An antibody Fv against a STAS domain, one step at a time

Our target was a STAS domain-containing protein from Acetobacteraceae, and the sequence used may be just one domain of it. The site was a mostly helical surface with adjoining loops. The structures were all modeled, and every verdict on binding is a prediction drawn from those models, with nothing measured.

The target sequence: MAEAVQGGSPLISLPQRLDTSAAAELKALLLEETGAAEGAVPLLDASEVDYVGGLCLQLLLASGLKVGPCSEKAAEAFALFGVQQQLLEAMDEKESRHDG

The starting Fv: VH: QVQLVQSGAEVKKPGSSVKVSCKASGGTSERYAISWVRQAPGQGLEWMGGILLDDGFTNYAQKFQGRVTITADESTSTAYMELSSLRSEDTAVYYCARATLKIPFFDFWGQGTLVTVSS VL: DIVMTQSPDSLAVSLGERATINCKSSQSLLDSYSQKNFLAWYQQKPGQPPKLLIYWASTRASGVPDRFSGSGSGTDFTLTISSLQAEDVAVYYCQQTYSLPHTFGQGTKVEIK

The two are predicted to dock like this:
């Protein structure tokens, strides 16, 4: 689940496809992580995400969590939905480096 | 080539509703959103909201929240915008416009639909 | 809401001369993930819908003549028409899509002097 820490925040790895079939598992994952607030607020790790559907997007928005690492495809989806500023963590130069 | 064709002009009374359609054609395999943008006579452009055609996800400008409903029928590639409780200041040309994953800006626009609200 | 402010509100330029339109946003439009500015420019002629000219602040849309160029980053952006033509008489709008609601500048009317 949260295997890595970035910038002092634990990371929650998101599944590769955030489609309708992933919604129940995503909801459970997000509820577990928002209920365990004993340390730094976690960041979502969307670095392996290759698809974001509207239902899963609603779950991400409702969680109140920010996305740290983010794939190009996930970032494009967030931009198309108009929610990138709400979801994406403001990154310093090191965390946002994605030399392609 | 992508084309957005809107329904025709409407004349409405205050307090009523209007529903404008926007049909996309020209074939595209990529995901896209349809937004609604209005322009009052002699004035600038105002984004109202948008919808992602393939799953129905919507966002609305707070100014229109509660009065605007945007829907879509993916099988016909048609989006709809319904504005309720019309007032004279809602008189405007209503445009639909497309955005895609690669170009999240309005790369194609419908011809516009004049909605006139008068008693 | 991100406020987009254009200057000037109108300008008159002789045929073949340079027209320059400025757009300032109340917040940075530079996205740290993509390193792109979520800023577009549109041209609107009377009785027509807007037409996309420039996106990502500086990328010319398909079919747009080379005389149109965009520059700037963060909060300050410029649209330049290097050699004004008669068909360029229009109102020009900047727009941000960085956050909701998507907002437009108030427009700049360009006329032949």
């Amino acid at each position: 689940m949260a295997e890595a820490v970035q910038g002092g925040s634990p990371l929650i790895s998101l599944p590769q496809r955030l489609d309708t079939s992933a919604a129940a598992e995503l909801k459970a994952l997000l509820l577990e992580e928002t209920g365990a607030a004993e340390g730094a607020v976690p960041l979502l790790d969307a670095s392996e995400v290759d698809y974001v559907g509207g239902l899963c997007l609603q779950l991400l928005l409702a969680s109140g969590l920010k996305v740290g690492p983010c794939s190009e495809k996930a970032a494009e989806a967030f931009a198309l939905f108009g929610v990138q500023q709400q979801l994406l963590e403001a990154m310093d130069e090191k965390e946002s480096r994605h030399d392609g | 080539q992508v084309q957005l064709v809107q329904s025709g002009a409407e004349v409405k009374k205050p307090g009523s509703s209007v529903k404008v359609s926007c049909k996309a054609s020209g074939g595209t395999s990529e995901r896209y959103a349809i937004s609604w943008v209005r322009q009052a006579p002699g004035q600038g452009l105002e984004w109202m909201g948008g919808i992602l055609l393939d799953d129905g996800f919507t966002n609305y400008a707070q100014k229109f929240q509660g009065r605007v409903t945007i829907t879509a029928d993916e099988s016909t590639s048609t989006a709809y915008m319904e504005l309720s409780s019309l007032r004279s200041e809602d008189t405007a040309v209503y445009y639909c416009a497309r955005a895609t994953l690669k170009i999240p800006f309005f790369d194609f626009w419908g011809q516009g639909t004049l909605v006139t609200v008068s008693s | 809401d991100i406020v987009m402010t254009q200057s000037p509100d109108s300008l008159a330029v002789s045929l073949g001369e340079r027209a320059t339109i400025n757009c300032k946003s109340s917040q940075s439009l530079l996205d740290s993930y993509s390193q792109k500015n979520f800023l577009a420019w549109y041209q609107q002629k009377p009785g027509q819908p807007p037409k996309l000219l420039i996106y990502w602040a500086s990328t010319r849309a398909s079919g747009v003549p080379d005389r149109f160029s965009g520059s700037g980053s963060g909060t300050d952006f410029t649209l330049t028409i290097s050699s004004l033509q008669a068909e360029d008489v229009a109102v020009y709008y900047c727009q941000q899509t960085y956050s909701l609601p998507h907002t437009f500048g108030q427009g700049t009317k360009v006329e032949i002097k």

Numbering runs sequentially along each chain. H: and L: mark the antibody's heavy and light chains, and residues without a prefix belong to the target. At the outset, the heavy chain covered Y51 through Q58, the acidic E72 and E76, and a nonpolar patch around L80 and F81. The light chain lay toward C70, Q84, Q85 and L88. Each step mutated the best design so far, the incumbent, and was compared with it.

We began with L:S34P, at a CDR-L1 serine that had no steady contact with the target. The variant ranked worse and was dropped. Proline made no steady contact either, and neighboring L:Y33 lost its packing on L88 and M91. Proline restricts the backbone, so it may have shifted the loop.

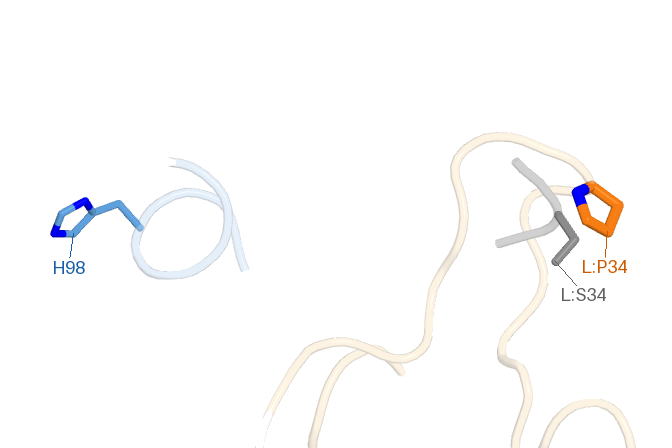
L:S34P near the target's H98, with the old side chain in gray, the new one in orange and the target in blue. Each close-up shows one of several predicted models, with close polar atoms joined by dashes; some don't hold up in repeat predictions, and the text doesn't count them.

The second step paired H:D55Y with L:L100H. The CDR-H2 aspartate had hydrogen-bonded to the backbone of G54, and the CDR-L3 leucine had rested on G82. This design ranked far worse, leaving the start in place. The model could not position it reliably, so there were no new contacts to read. Larger rings might fit poorly against these glycines, but either mutation could have been responsible.

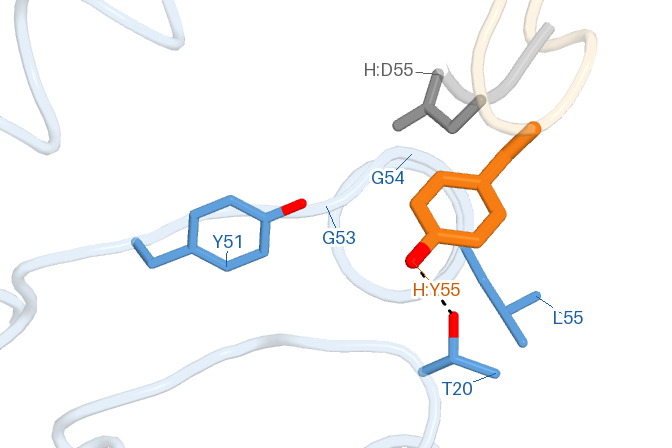
H:D55Y with the target's T20, Y51, G53, G54 and L55.

Next came H:K102Y and L:S99N. The lysine, in CDR-H3, had formed salt bridges with E72 and E76, while the CDR-L3 serine lay against Q85. The pair ranked far worse and was discarded. Again, no trustworthy binding arrangement emerged. Removing a positive charge from beside the glutamates is a plausible cause, though it was never tested alone.

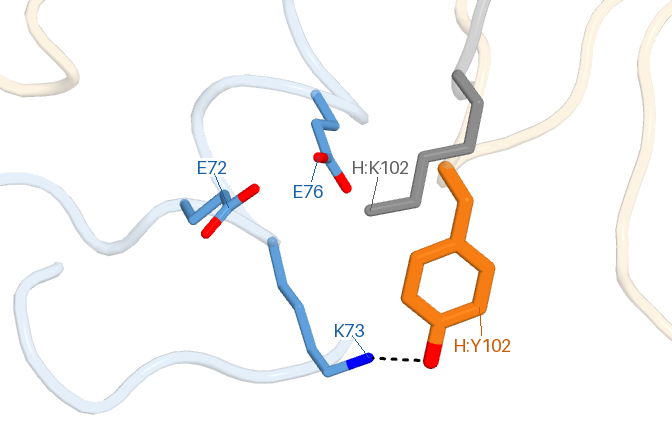
H:K102Y with the target's E72, K73 and E76.

Step four was L:Y33H. This CDR-L1 tyrosine had hydrogen-bonded to the backbone of V67 and G68 and packed against G68, C70, L88 and M91. Histidine ranked better, giving us a new incumbent. It sat on C70 and L88, without the tyrosine's hydrogen bonds. The smaller ring may have settled more easily in this setting, but the contacts alone did not explain the gain.

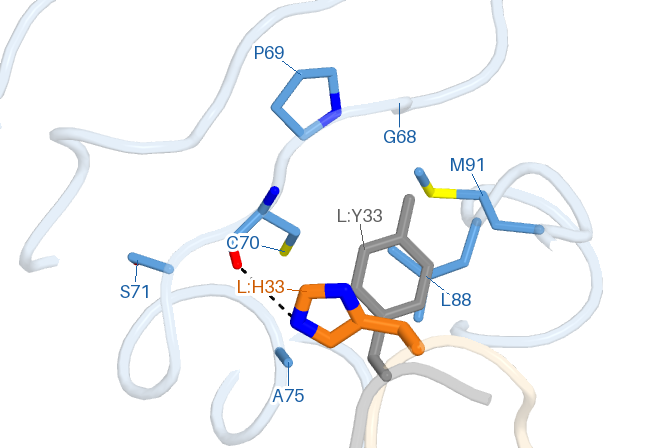
L:Y33H among target residues including G68, C70, L88 and M91.

We then combined H:L52M with L:Y98N. The CDR-H2 leucine had packed on L80 and F81. The CDR-L3 tyrosine had leaned on Q84 and Q85, its backbone hydrogen-bonding to Q84. Together the mutations ranked better, and both were carried forward. Methionine kept the same nonpolar partners. Asparagine retained the backbone bond and the Q85 packing and added a side-chain bond to Q84, while L:Q27 lost its bond to Q85 and L:F38 its packing on Q84. A flexible hydrophobe and a small amide both seem suited to these surroundings, and the credit could not be divided.

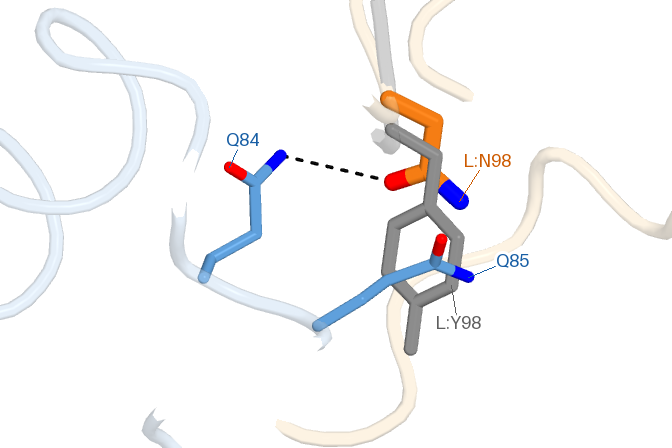
L:Y98N with the target's Q84 and Q85.

Step six was L:S99K, at a serine that by now only grazed G82 and Q85. The ranking hardly moved, so serine stayed. Lysine merely brushed G82, apparently finding no partner for its charge.

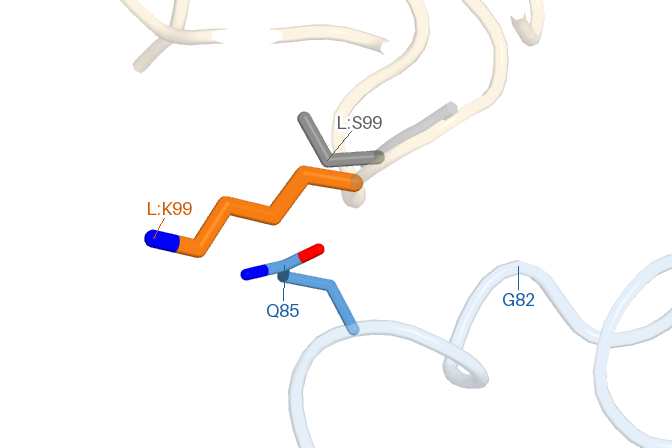
L:S99K with the target's G82 and Q85.

In step seven, H:L101I came with L:N98R. The CDR-H3 leucine had packed against E76, A77 and L80, and the asparagine had bonded to Q84 and touched Q85. The result ranked worse, and the incumbent held. Arginine reached E89 for a salt bridge but gave up the side-chain bond to Q84. Isoleucine lost A77, and H:A33 came away from L80. There were gains elsewhere, including a bond from L:H33 to the C70 backbone. Perhaps isoleucine's earlier branching fitted the helix less well, though arginine may have shared the blame. A new salt bridge did not guarantee a better design.

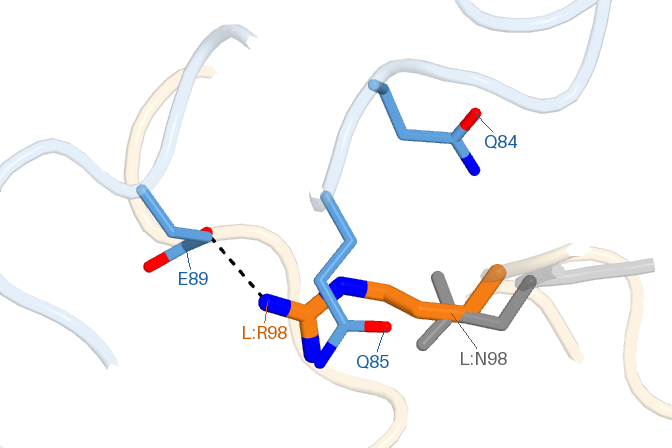
L:N98R with the target's Q84, Q85 and E89.

Step eight brought L:D31L in CDR-L1 and L:H102R in CDR-L3. The aspartate had made only glancing contact with Q84, as had the histidine with G82. This combination ranked better and became the incumbent. Leucine packed on Q84 and E89, and arginine hydrogen-bonded to the backbone of A79 and L80. L:S32 also gained bonds to E89 and H:P104 settled against A79, although L:H33 left M91 and L:N98 stopped packing on Q85. Removing a negative charge near E89 may have let CDR-L1 approach, while arginine could reach backbone carbonyls. Neither contribution was isolated here.

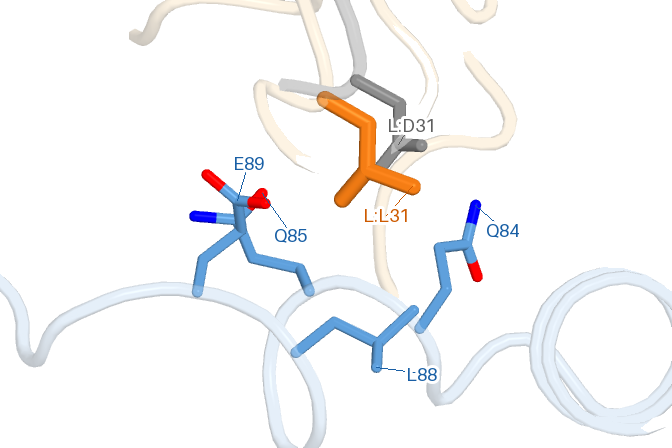
L:D31L with the target's Q84, Q85, L88 and E89.

We moved on to L:F38L with L:T97L. The CDR-L1 phenylalanine had packed on A79 and Q84, and the CDR-L3 threonine had bonded to Q84 through its backbone. The variant ranked far worse and was set aside. L:L97 preserved that bond, but L:L38 no longer reached A79, and both L:S32 and L:H33 lost a bond to E89. Losing the ring, adding bulk at L:97, or both may have unsettled the light-chain loops.

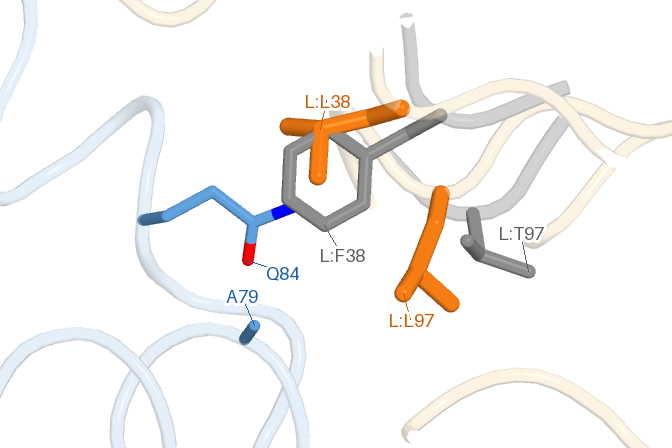
L:F38L and L:T97L with the target's A79 and Q84.

Step ten changed the same residues, with the same starting contacts, through L:F38Y and L:T97V. This version ranked about level with the incumbent and was not adopted. Tyrosine still spanned A79 and Q84, and valine kept the backbone bond. L:N98 regained Q85 packing as H:P104 lost A79. Both replacements resemble the originals in shape, which probably explains the tolerance.

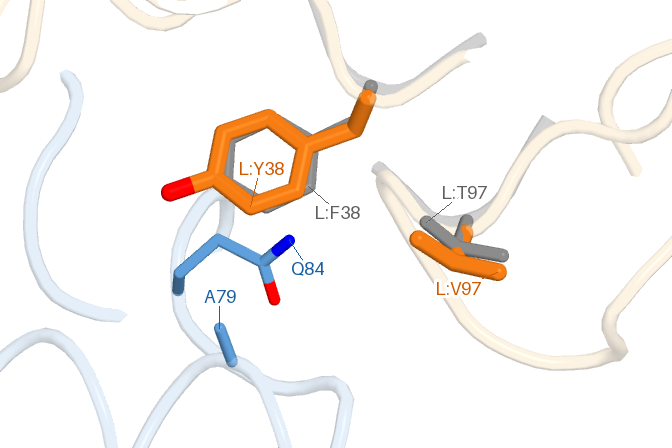
L:F38Y and L:T97V with the target's A79 and Q84.

Then came the reversal L:H33Y. The histidine had been packing on C70 and L88, with its backbone bonded to E89. The ranking was essentially unchanged, and histidine remained. Tyrosine packed on C70, A75 and L88 and bonded to the C70 backbone, without the E89 bond. Histidine's earlier advantage thus seemed to depend on the surrounding residues, which had since changed.

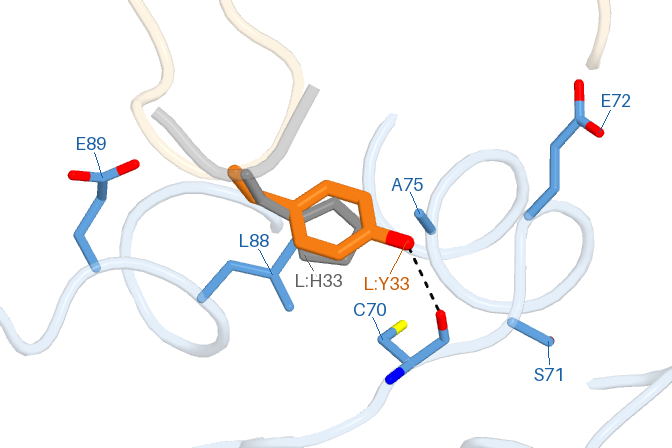
L:H33Y among target residues including C70, A75, L88 and E89.

Step twelve, L:R102Y, replaced the arginine that had bonded to the backbone of A79 and L80. The two designs ranked much alike, so we kept arginine. Tyrosine gave up those bonds and packed on G82. Either that packing compensated, or the bonds mattered less than their appearance suggested.

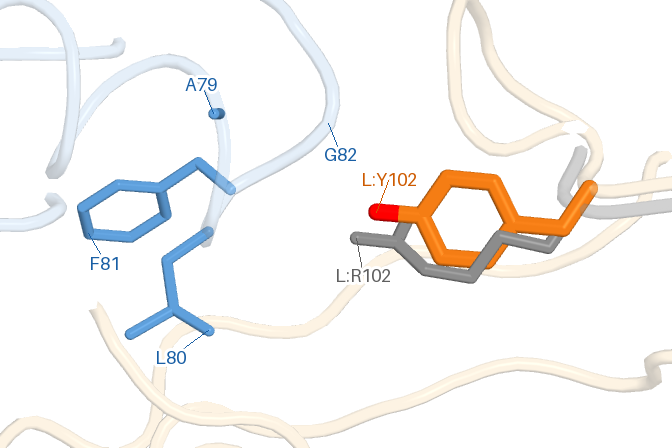
L:R102Y with the target's A79, L80, F81 and G82.

With H:T100V we changed a CDR-H3 threonine that scarcely reached L80. It ranked neither better nor worse, and the incumbent stood. Valine was equally peripheral, and L:R102 lost its bond to A79. A similarly shaped side chain at the margin presumably had little to offer.

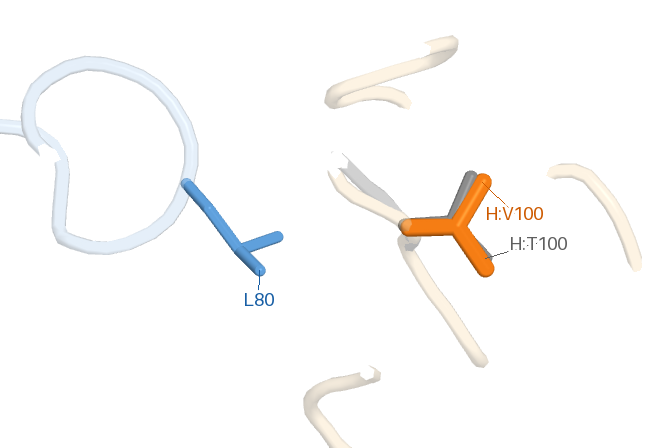
H:T100V with the target's L80.

Step fourteen was L:F38M alone, again replacing the ring that lay on A79 and Q84. Methionine ranked worse and was rejected. Like leucine before it, it kept Q84 and lost A79. H:N59 lost its bond to the F81 backbone and L:R102 its bond to A79, despite new light-chain contacts with Q85. Since the tyrosine variant had held level, the likely preference here was for an aromatic ring broad enough to cover both A79 and Q84.

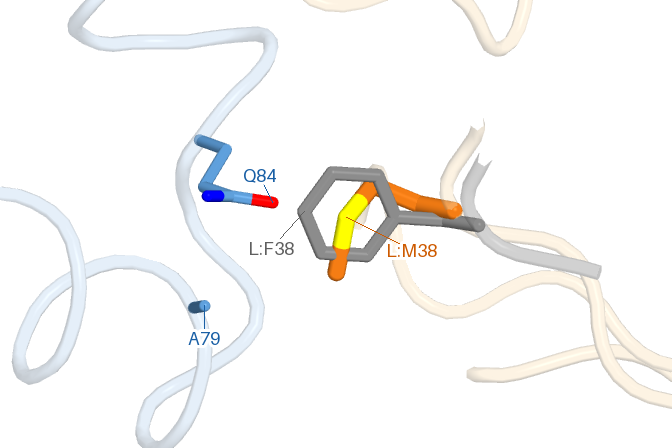
L:F38M with the target's A79 and Q84.

Step fifteen joined H:M52R and H:F57G in CDR-H2. Methionine had packed on L80 and F81, and phenylalanine on G54, L57, Q58 and F81. The design ranked far worse, and neither mutation was kept. Arginine bonded to the V52 backbone and packed on G53 and F81, but left L80. Glycine only skimmed G54 and F81, while H:N59 picked up some F81 packing. Stripping a ring from this largely nonpolar patch and introducing a charge could each have been costly.

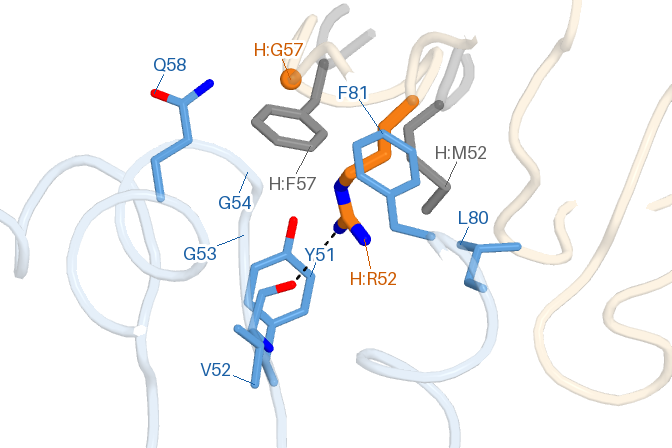
H:M52R and H:F57G among target residues including V52, G54, Q58, L80 and F81.

The best design overall was therefore the one from step eight, carrying H:L52M, L:D31L, L:Y33H, L:Y98N and L:H102R. It ranked far better than the start in predicted binding, with a confidently modeled interface.

Its sequence: VH: QVQLVQSGAEVKKPGSSVKVSCKASGGTSERYAISWVRQAPGQGLEWMGGIMLDDGFTNYAQKFQGRVTITADESTSTAYMELSSLRSEDTAVYYCARATLKIPFFDFWGQGTLVTVSS VL: DIVMTQSPDSLAVSLGERATINCKSSQSLLLSHSQKNFLAWYQQKPGQPPKLLIYWASTRASGVPDRFSGSGSGTDFTLTISSLQAEDVAVYYCQQTNSLPRTFGQGTKVEIK

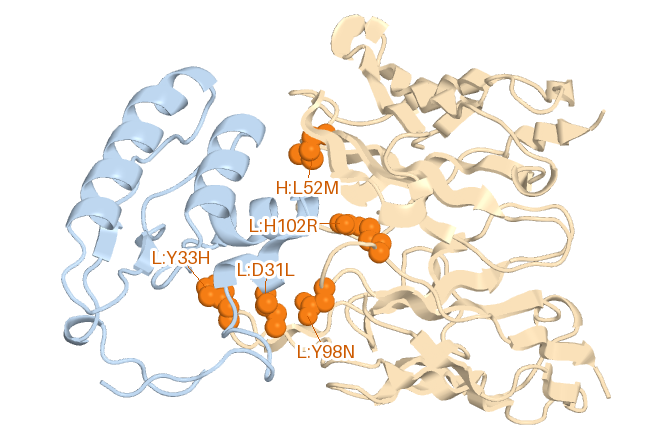
The final complex, with the target in pale blue, the binder in pale orange and side chains that differ from the start as orange spheres.

So what did this target want? The predictions favored nonpolar cover around L80 and F81, supplied by H:M52, H:F57 and H:L101, and an aromatic ring at L:38 across A79 and Q84. Around that core, they favored designs with positive H:K102 facing E72 and E76, H:D55 bonding to the G54 backbone, a small amide at L:98 beside Q84 and Q85, and leucine at L:31 near E89. Most of these preferences came from paired mutations and remain tentative individually. There was latitude for histidine or tyrosine at L:33 and arginine or tyrosine at L:102, while the substitutions at L:99 and H:100 alone gained nothing. The predictions argued against proline at L:34 and nonaromatic replacements at L:38. Less specifically, they disfavored combinations that removed the H:102 charge, put larger rings against G54 and G82, or stripped CDR-H2 of its hydrophobic side chains.